Engineer: The target is a DUF1330 domain-containing protein from Bacteroidota: MIYITQLIYVIAGQEEIFHQFEDIAIPTILKYNGRLTLRIRPTEESIIEKNIEKPYEIHLVEFNSQEDFDNFKQDEERKKFLHLKEKSIQSSILIQGTKL

The starting antibody Fv, numbered sequentially along each chain, is: VH: QVQLVESGGGVVRPGRSLRLSCAASGFTYWNAANNWVRQAPGKGLEWVAYIRDSVGPKYYRDSVKGRFTISRDDSKNTLYLQMNSLRTEDTAVYYCARRYLVPDPETRRWVYKTVWGLGTTVTVSS VL: DIVMTQSPLSLSVTPGEPASISCRSSQSLELFPGLNFLDWYLQKPGHSPQLLIYLASTRASGVPDRFSGSGSGTEYTLKISRVEAEDVGVYYCMQNAQARPTFGQGTKLEIK

Predicted starting complex, target first:
Amino acid sequence: MIYITQLIYVIAGQEEIFHQFEDIAIPTILKYNGRLTLRIRPTEESIIEKNIEKPYEIHLVEFNSQEDFDNFKQDEERKKFLHLKEKSIQSSILIQGTKL
Amino acid sequence: QVQLVESGGGVVRPGRSLRLSCAASGFTYWNAANNWVRQAPGKGLEWVAYIRDSVGPKYYRDSVKGRFTISRDDSKNTLYLQMNSLRTEDTAVYYCARRYLVPDPETRRWVYKTVWGLGTTVTVSS
Amino acid sequence: DIVMTQSPLSLSVTPGEPASISCRSSQSLELFPGLNFLDWYLQKPGHSPQLLIYLASTRASGVPDRFSGSGSGTEYTLKISRVEAEDVGVYYCMQNAQARPTFGQGTKLEIK
């Protein structure tokens, strides 16, 4: 079981383009035995303590195996939309781990 | 298959309020683009309001901004349009429309779908 | 807002003949080369609109291959290679390149 946490920083004004990338990226998770278990749009009110910039979205994702995650990254339909990611995402922090 | 059913239309006098509902059944709606689109009698399609998710930004055509509010309740899989200060020019059939991606089970490619409700009629007259 | 302009606004076609509808946008709908955020819808008489073409040129599920879309940037075309009686209705282009989508005025297609 592979656990992914992603903190996503979107370029100001490009939120709709980011959502258009999400239109393909999120359903593709399901295609490769993955699950989006949590999707959060943080608000200032939800933050108790902050030492990093507030991300636009936080995703928690699970994949059954490393192979499933590797195959997800190589999906041909998702690749057609990767340019929308480049146009809309300023940066991201991706943490891959296992559950203790 | 996703199905959309609008409700809440009716005949009202100018200055009154109505709340339209669009209940969705079927597949997941996580990344759907949710729209209200209206069509005045004998006229073309006119976009009214747009939302992706319950906490994100909401977008309105200028003529309804400040009077109409789009929202969604994810626990009920329902889209709303609160229409305040209605005017005669708001008379129309109101459609909800949802645009989303699903895998095609035959080709396993992603395809866009747009599902429209049957519409609910709003008549604003003296 | 992006203004969408359709031409013609009315079309009368003999069954079996081709038809062509143009759509022009006030701004480019091409967010990246090869990705044009333009949809075509058909509203048959007495029905809700239905998606025909998305991303300028991709046919939606169940749409006959006599329908085709082309174009990029600010100019787009819907073609019907052989018009059938069931194709009667109003055709709309719609941009979804921005969060504020907009429709063209519509093109009414009738059978002669």

Analyst: Every structure and effect on binding here is computed by a predictive model, not measured.

Engineer: The first round changes A to P at light-chain position 99, where the alanine rests against target E16. Is that affinity-enhancing, affinity-reducing or affinity-neutral?

Analyst: Affinity-reducing, by prediction, so the starting design remains the incumbent. The variant cannot be placed reliably on the target, so contacts offer no explanation, though proline may distort the CDR-L3 backbone.

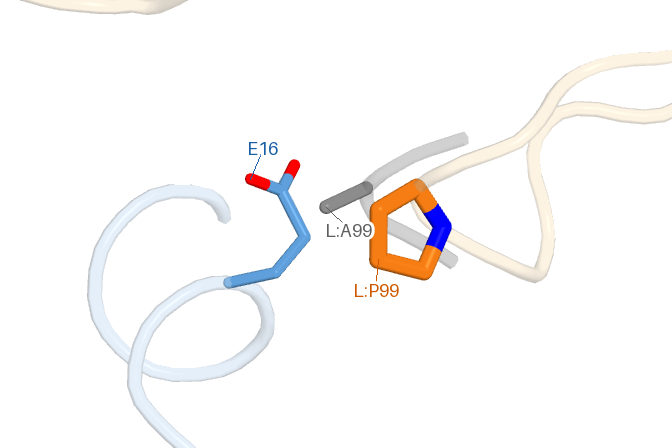
Light-chain A to P at position 99 near target E16, with the old side chain gray, the new one orange and target residues blue. Each close-up shows one of several predicted models, with close polar atoms joined by dashes; the text goes by what most predictions agree on, which may be fewer bonds.

Engineer: Heavy-chain G56 just grazes target R41. True or false: G to Q at position 56 would cost some binding.

Analyst: True, predicted binding is lost, and the glycine stays. No dependable bound arrangement emerges to show why. Perhaps this part of CDR-H2 needs glycine's flexibility or small size.

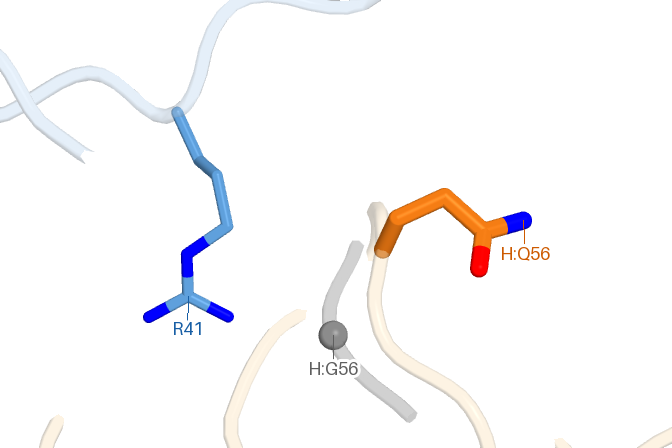
Heavy-chain G to Q at position 56, beside target R41.

Engineer: Heavy-chain L101, in CDR-H3, lies against D23 and I24 on a target helix. Does L to V at position 101 do anything to binding at all?

Analyst: Yes, it strengthens predicted binding, making this the incumbent. Valine keeps both contacts. Light-chain L31 gains contact with target L84, while heavy-chain Y112 loses its hydrogen bond and packing with target D23. The shorter side chain may seat more comfortably against the helix.

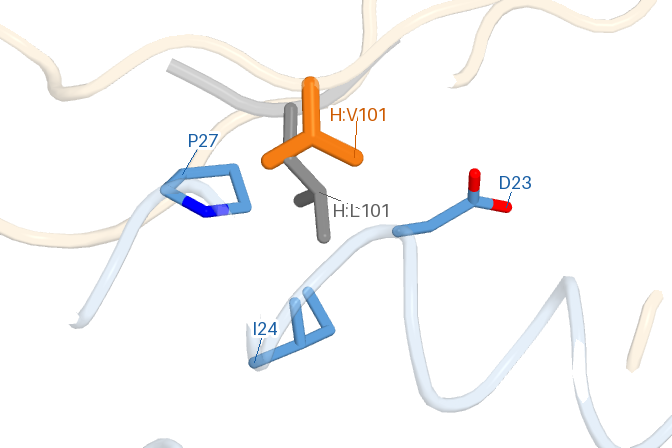
Heavy-chain L to V at position 101, with target D23, I24 and P27.

Engineer: Light-chain P101 has no consistent contact with the target. What would you expect from P to R at position 101?

Analyst: Expect stronger binding, probably, and the substitution carries forward. The arginine forms a salt bridge with target E16. That charge pairing plausibly outweighs the contact lost between heavy-chain W110 and target P27.

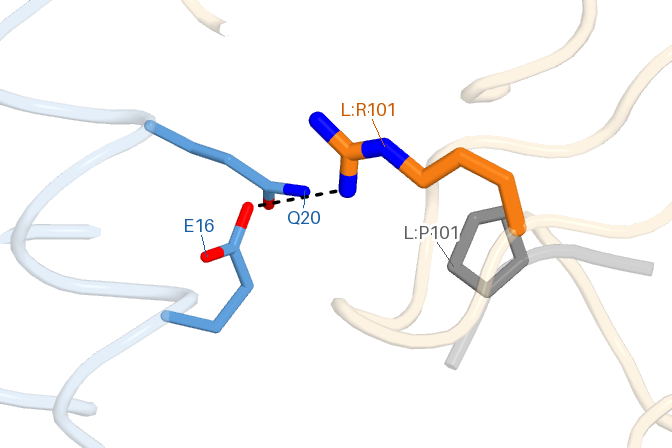
Light-chain P to R at position 101, with target E16 and Q20.

Engineer: Heavy-chain F27, in CDR-H1, makes no lasting target contact. Is F to S at position 27 an upgrade over the incumbent?

Analyst: No, it's a sideways move in the predictions and isn't kept. Serine doesn't engage the target either, which probably explains the indifference.

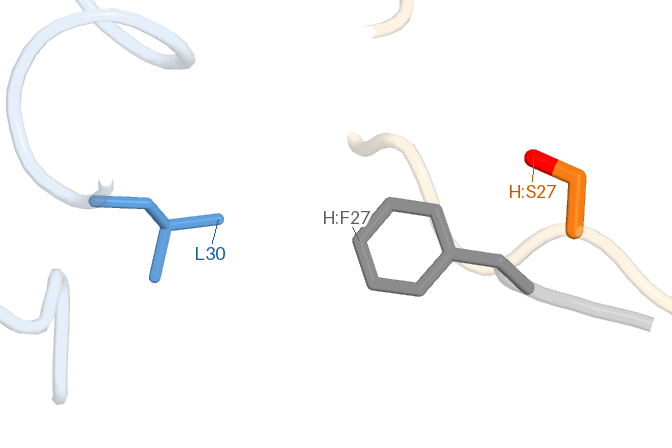
Heavy-chain F to S at position 27, with target L30.

Engineer: Heavy-chain W110 now touches target I24, T28, E77 and R78, and hydrogen-bonds to T28. How would you categorise W to L at position 110?

Analyst: As affinity-enhancing in the model, so it joins the incumbent. Leucine nestles among target I24, P27, K31 and E77, and its backbone hydrogen-bonds to E77. A smaller hydrophobic group seems to let CDR-H3 settle better between these helical stretches.

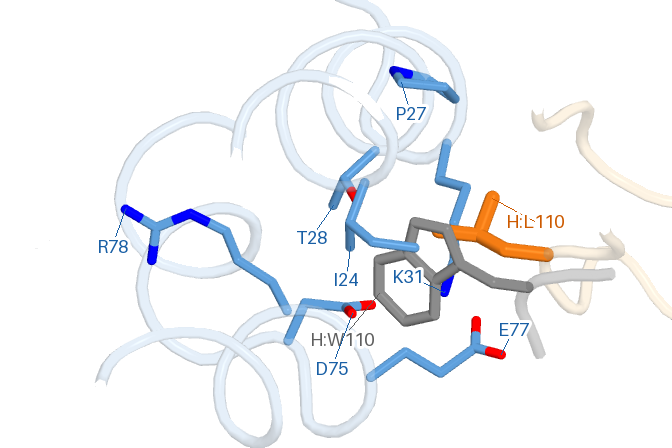
Heavy-chain W to L at position 110, among target I24, P27, T28, K31, E77 and R78.

Engineer: Heavy-chain D53 forms a salt bridge with target R41. True or false: D to G at position 53 would cost binding.

Analyst: False; predicted binding is retained, though the incumbent stands. Glycine makes no stable contact, but the backbone of heavy-chain V55 picks up a hydrogen bond to target R41, which may compensate for the missing bridge.

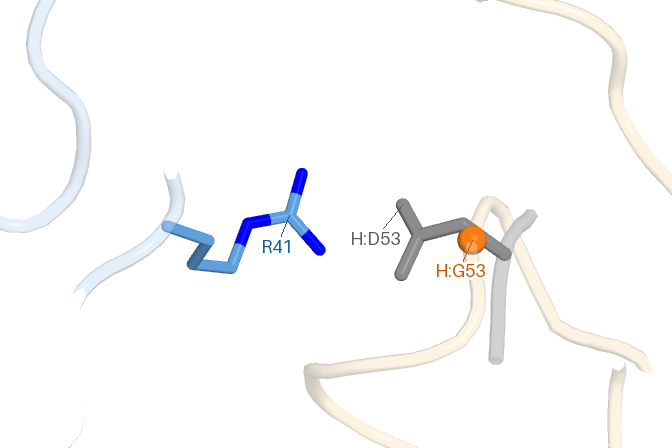
Heavy-chain D to G at position 53, beside target R41.

Engineer: Heavy-chain R108 leans on target K31 and hydrogen-bonds to its backbone. Does R to K at position 108 affect binding at all?

Analyst: Not really, it's predicted to be neutral, and arginine stays. Lysine only brushes target K31 and E77, suggesting that the arginine's contacts add little.

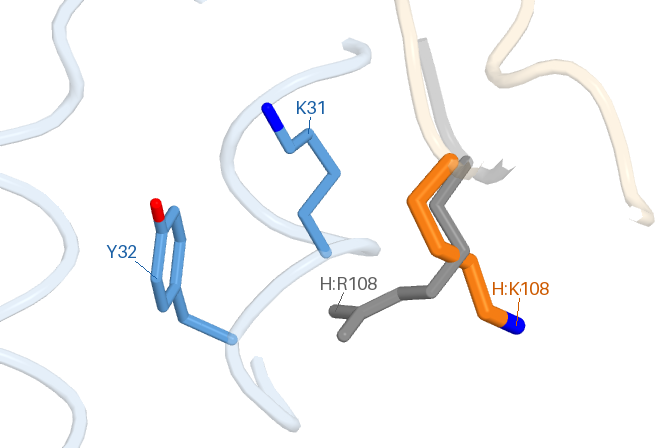
Heavy-chain R to K at position 108, with target K31 and Y32.

Engineer: Light-chain Q98 makes only glancing contact with target E16. What would you expect from Q to E at position 98?

Analyst: Expect roughly unchanged binding, with no change of incumbent. The glutamate is just as peripheral, presumably too loosely associated with target E16 for their like charges to matter.

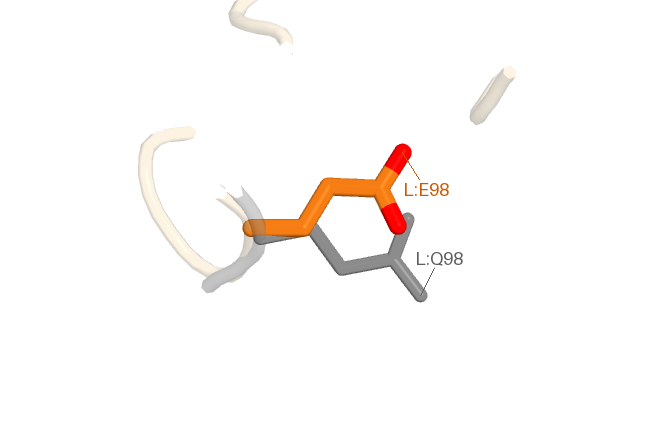
Light-chain Q to E at position 98, with no target residue near enough to draw.

Engineer: Heavy-chain W30 skims target I26 and R39. Is W to S at position 30 an upgrade?

Analyst: No, the model makes it a sideways move, and it is set aside. Serine retains only a faint contact with target R39. The large ring apparently contributes little at this edge.

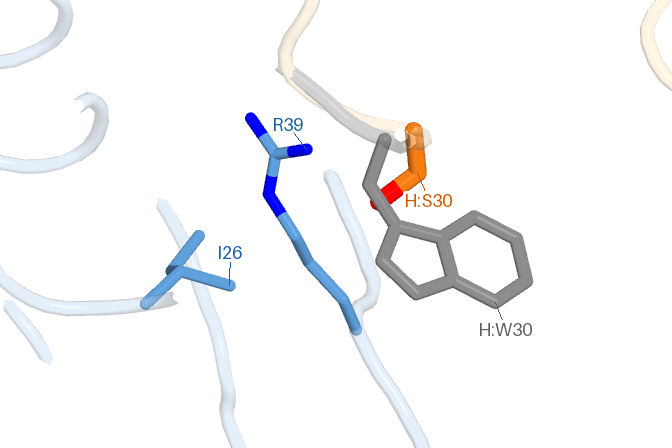
Heavy-chain W to S at position 30, with target I26 and R39.

Engineer: Heavy-chain N31 hydrogen-bonds to target D23, R39 and the backbone of H19. Which category fits this round's N to K at position 31?

Analyst: Affinity-reducing, as computed, so asparagine stays. Lysine hydrogen-bonds to target H19, lies along H19, E22 and I26, and forms salt bridges with E22 and D23, but brings its positive charge close to target R39. Heavy-chain D53 also pairs with R39 while nearing the like-charged target E57. Repulsion and the loss of asparagine's compact hydrogen-bond network may outweigh the new contacts.

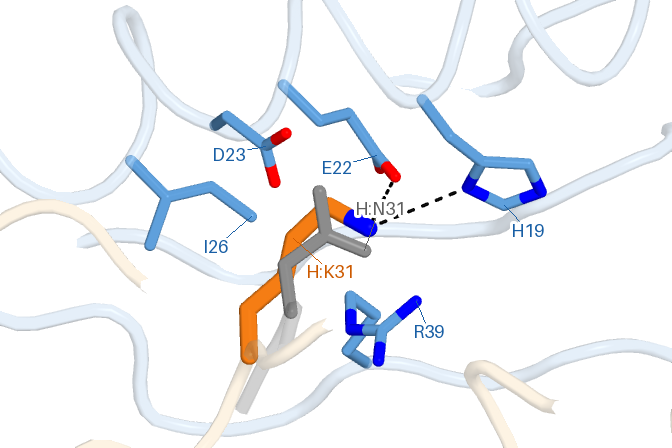
Heavy-chain N to K at position 31, among target H19, E22, D23, I26 and R39.

Engineer: Heavy-chain V55 sits against R41 in a target loop. True or false: V to G at position 55 would cost binding.

Analyst: False; modelled binding is retained, without displacing the incumbent. Glycine trades the packing for a backbone hydrogen bond to target R41. Elsewhere, light-chain F32 gains contact with target L84 and K87, while heavy-chain R108 lets go of target K31. These shifts may roughly cancel.

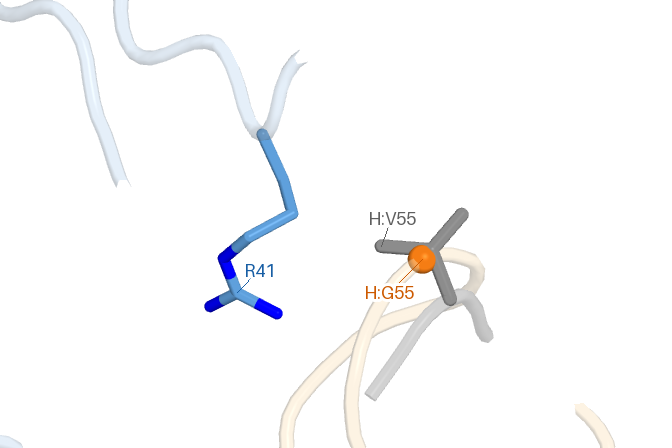
Heavy-chain V to G at position 55, beside target R41.

Engineer: Heavy-chain L110 contacts target I24, P27, K31 and E77, with a backbone hydrogen bond to E77. Does L to Y at position 110 do anything to binding?

Analyst: Yes, it weakens predicted binding, so leucine remains. Tyrosine touches target I24, P27, T28 and E77 and hydrogen-bonds to T28, but lacks the backbone bond to E77. Heavy-chain R108 also loses its hydrogen bond to target K31 and sits near that residue's like charge. Both tyrosine and tryptophan bond to T28 yet trail leucine, so aliphatic fit seems to matter more.

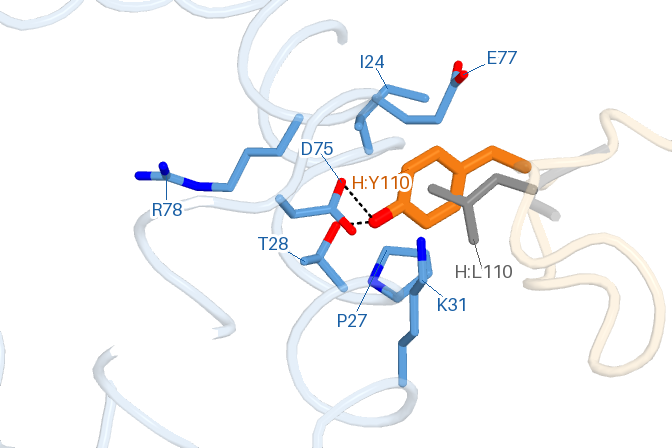
Heavy-chain L to Y at position 110, among target I24, P27, T28, K31 and E77.

Engineer: Heavy-chain P57 only just reaches target Y56. What would you expect from P to V at position 57?

Analyst: Expect about the same binding, and proline stays. Valine finds no regular partner on the target, and there was probably little to lose.

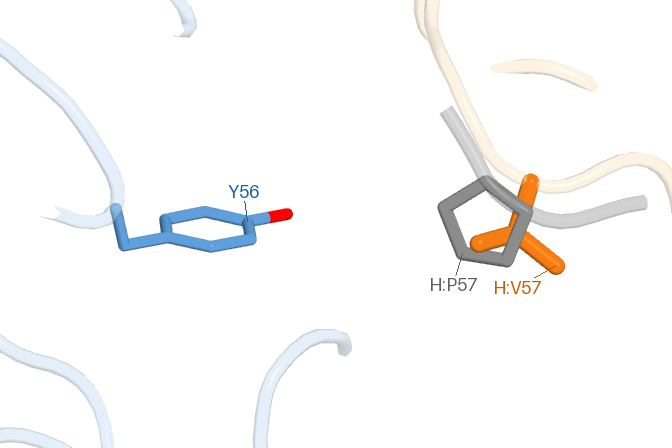
Heavy-chain P to V at position 57, with target Y56.

Engineer: Light-chain L55, in CDR-L2, lightly brushes target F81. Is L to F at position 55 an upgrade over the incumbent?

Analyst: No, it's a predicted sideways move and isn't adopted. Phenylalanine packs against target F81, and light-chain F32 adds contacts with target L84 and K87. The contacts don't explain why that extra packing brings no gain.

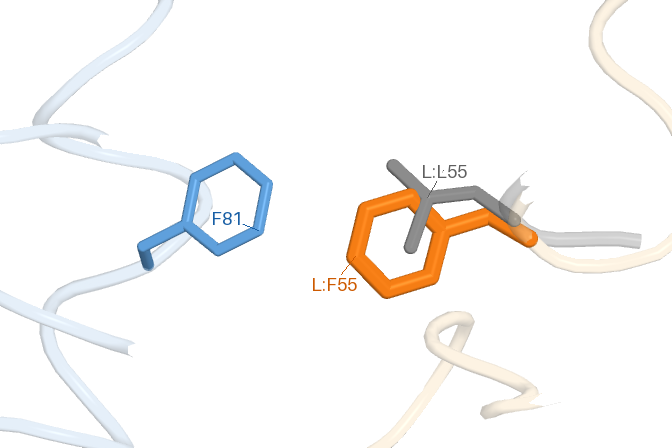
Light-chain L to F at position 55, beside target F81.

Engineer: Heavy-chain R52 forms salt bridges with target E16 and D23 and rests on H19. How would you categorise R to Y at position 52?

Analyst: Affinity-reducing, by a large predicted margin, so arginine stays. Tyrosine lies against target H19 and R39 and hydrogen-bonds to R39, but both salt bridges vanish, and heavy-chain D53 approaches the like-charged target E57. A neutral ring likely cannot replace a positive charge spanning those two acidic residues.

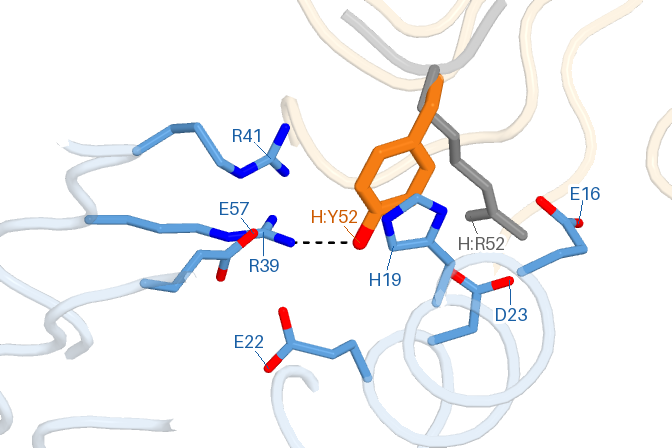
Heavy-chain R to Y at position 52, among target E16, H19, D23, R39 and E57.

Engineer: Light-chain F32, in CDR-L1, presses against target H83. True or false: F to G at position 32 would cost binding.

Analyst: False; it gains predicted binding and becomes the incumbent. Glycine scarcely reaches target H83 and L84, but neighbouring light-chain P33 now rests on H83. Heavy-chain R108 loses its packing against target K31. Removing the ring may let CDR-L1 settle so that proline takes over the contact.

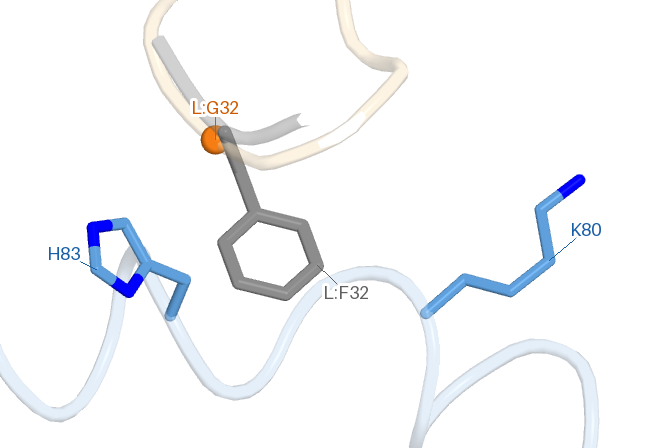
Light-chain F to G at position 32, with target K80 and H83.

Engineer: Which design ranks highest overall?

Analyst: This one, with a confidently modelled interface and predicted binding far better than the start's: VH: QVQLVESGGGVVRPGRSLRLSCAASGFTYWNAANNWVRQAPGKGLEWVAYIRDSVGPKYYRDSVKGRFTISRDDSKNTLYLQMNSLRTEDTAVYYCARRYVVPDPETRRLVYKTVWGLGTTVTVSS VL: DIVMTQSPLSLSVTPGEPASISCRSSQSLELGPGLNFLDWYLQKPGHSPQLLIYLASTRASGVPDRFSGSGSGTEYTLKISRVEAEDVGVYYCMQNAQARRTFGQGTKLEIK

It carries heavy-chain L to V at position 101 and W to L at position 110, plus light-chain P to R at position 101 and F to G at position 32.

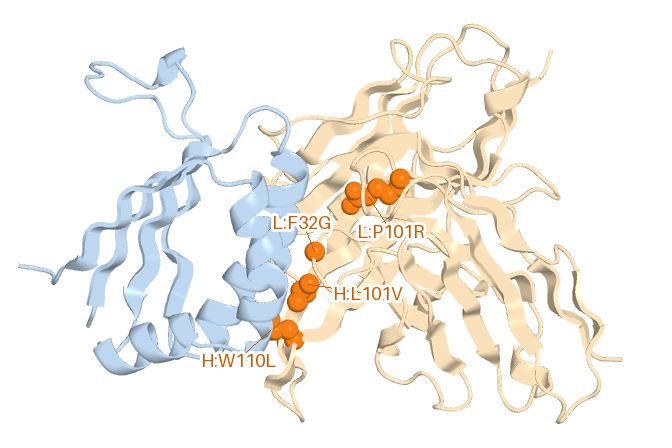
The whole final complex, with the target pale blue, the binder pale orange and side chains that differ from the start as orange spheres.

Engineer: What does this target want from a binder?

Analyst: The predictions favor positive charge facing its acidic helix: heavy-chain R52 spanning target E16 and D23, and light-chain R101 pairing with E16. Where target D23 meets R39, they prefer a compact, neutral hydrogen-bonder, heavy-chain N31. Around target I24 and P27 they favor modest aliphatic side chains, heavy-chain V101 and L110, and near target H83, light-chain G32 beside P33. Heavy-chain Y50 on target E16 and light-chain F37 and N96 on target Q20 also line the interface, though no round tests them.

The predictions disfavor trading heavy-chain R52 for tyrosine, lysine at heavy-chain position 31, bulky aromatics at heavy-chain position 110, glutamine at heavy-chain position 56 and proline at light-chain position 99. Most other substitutions around the rim change little, and added contacts alone are no sign of better predicted binding.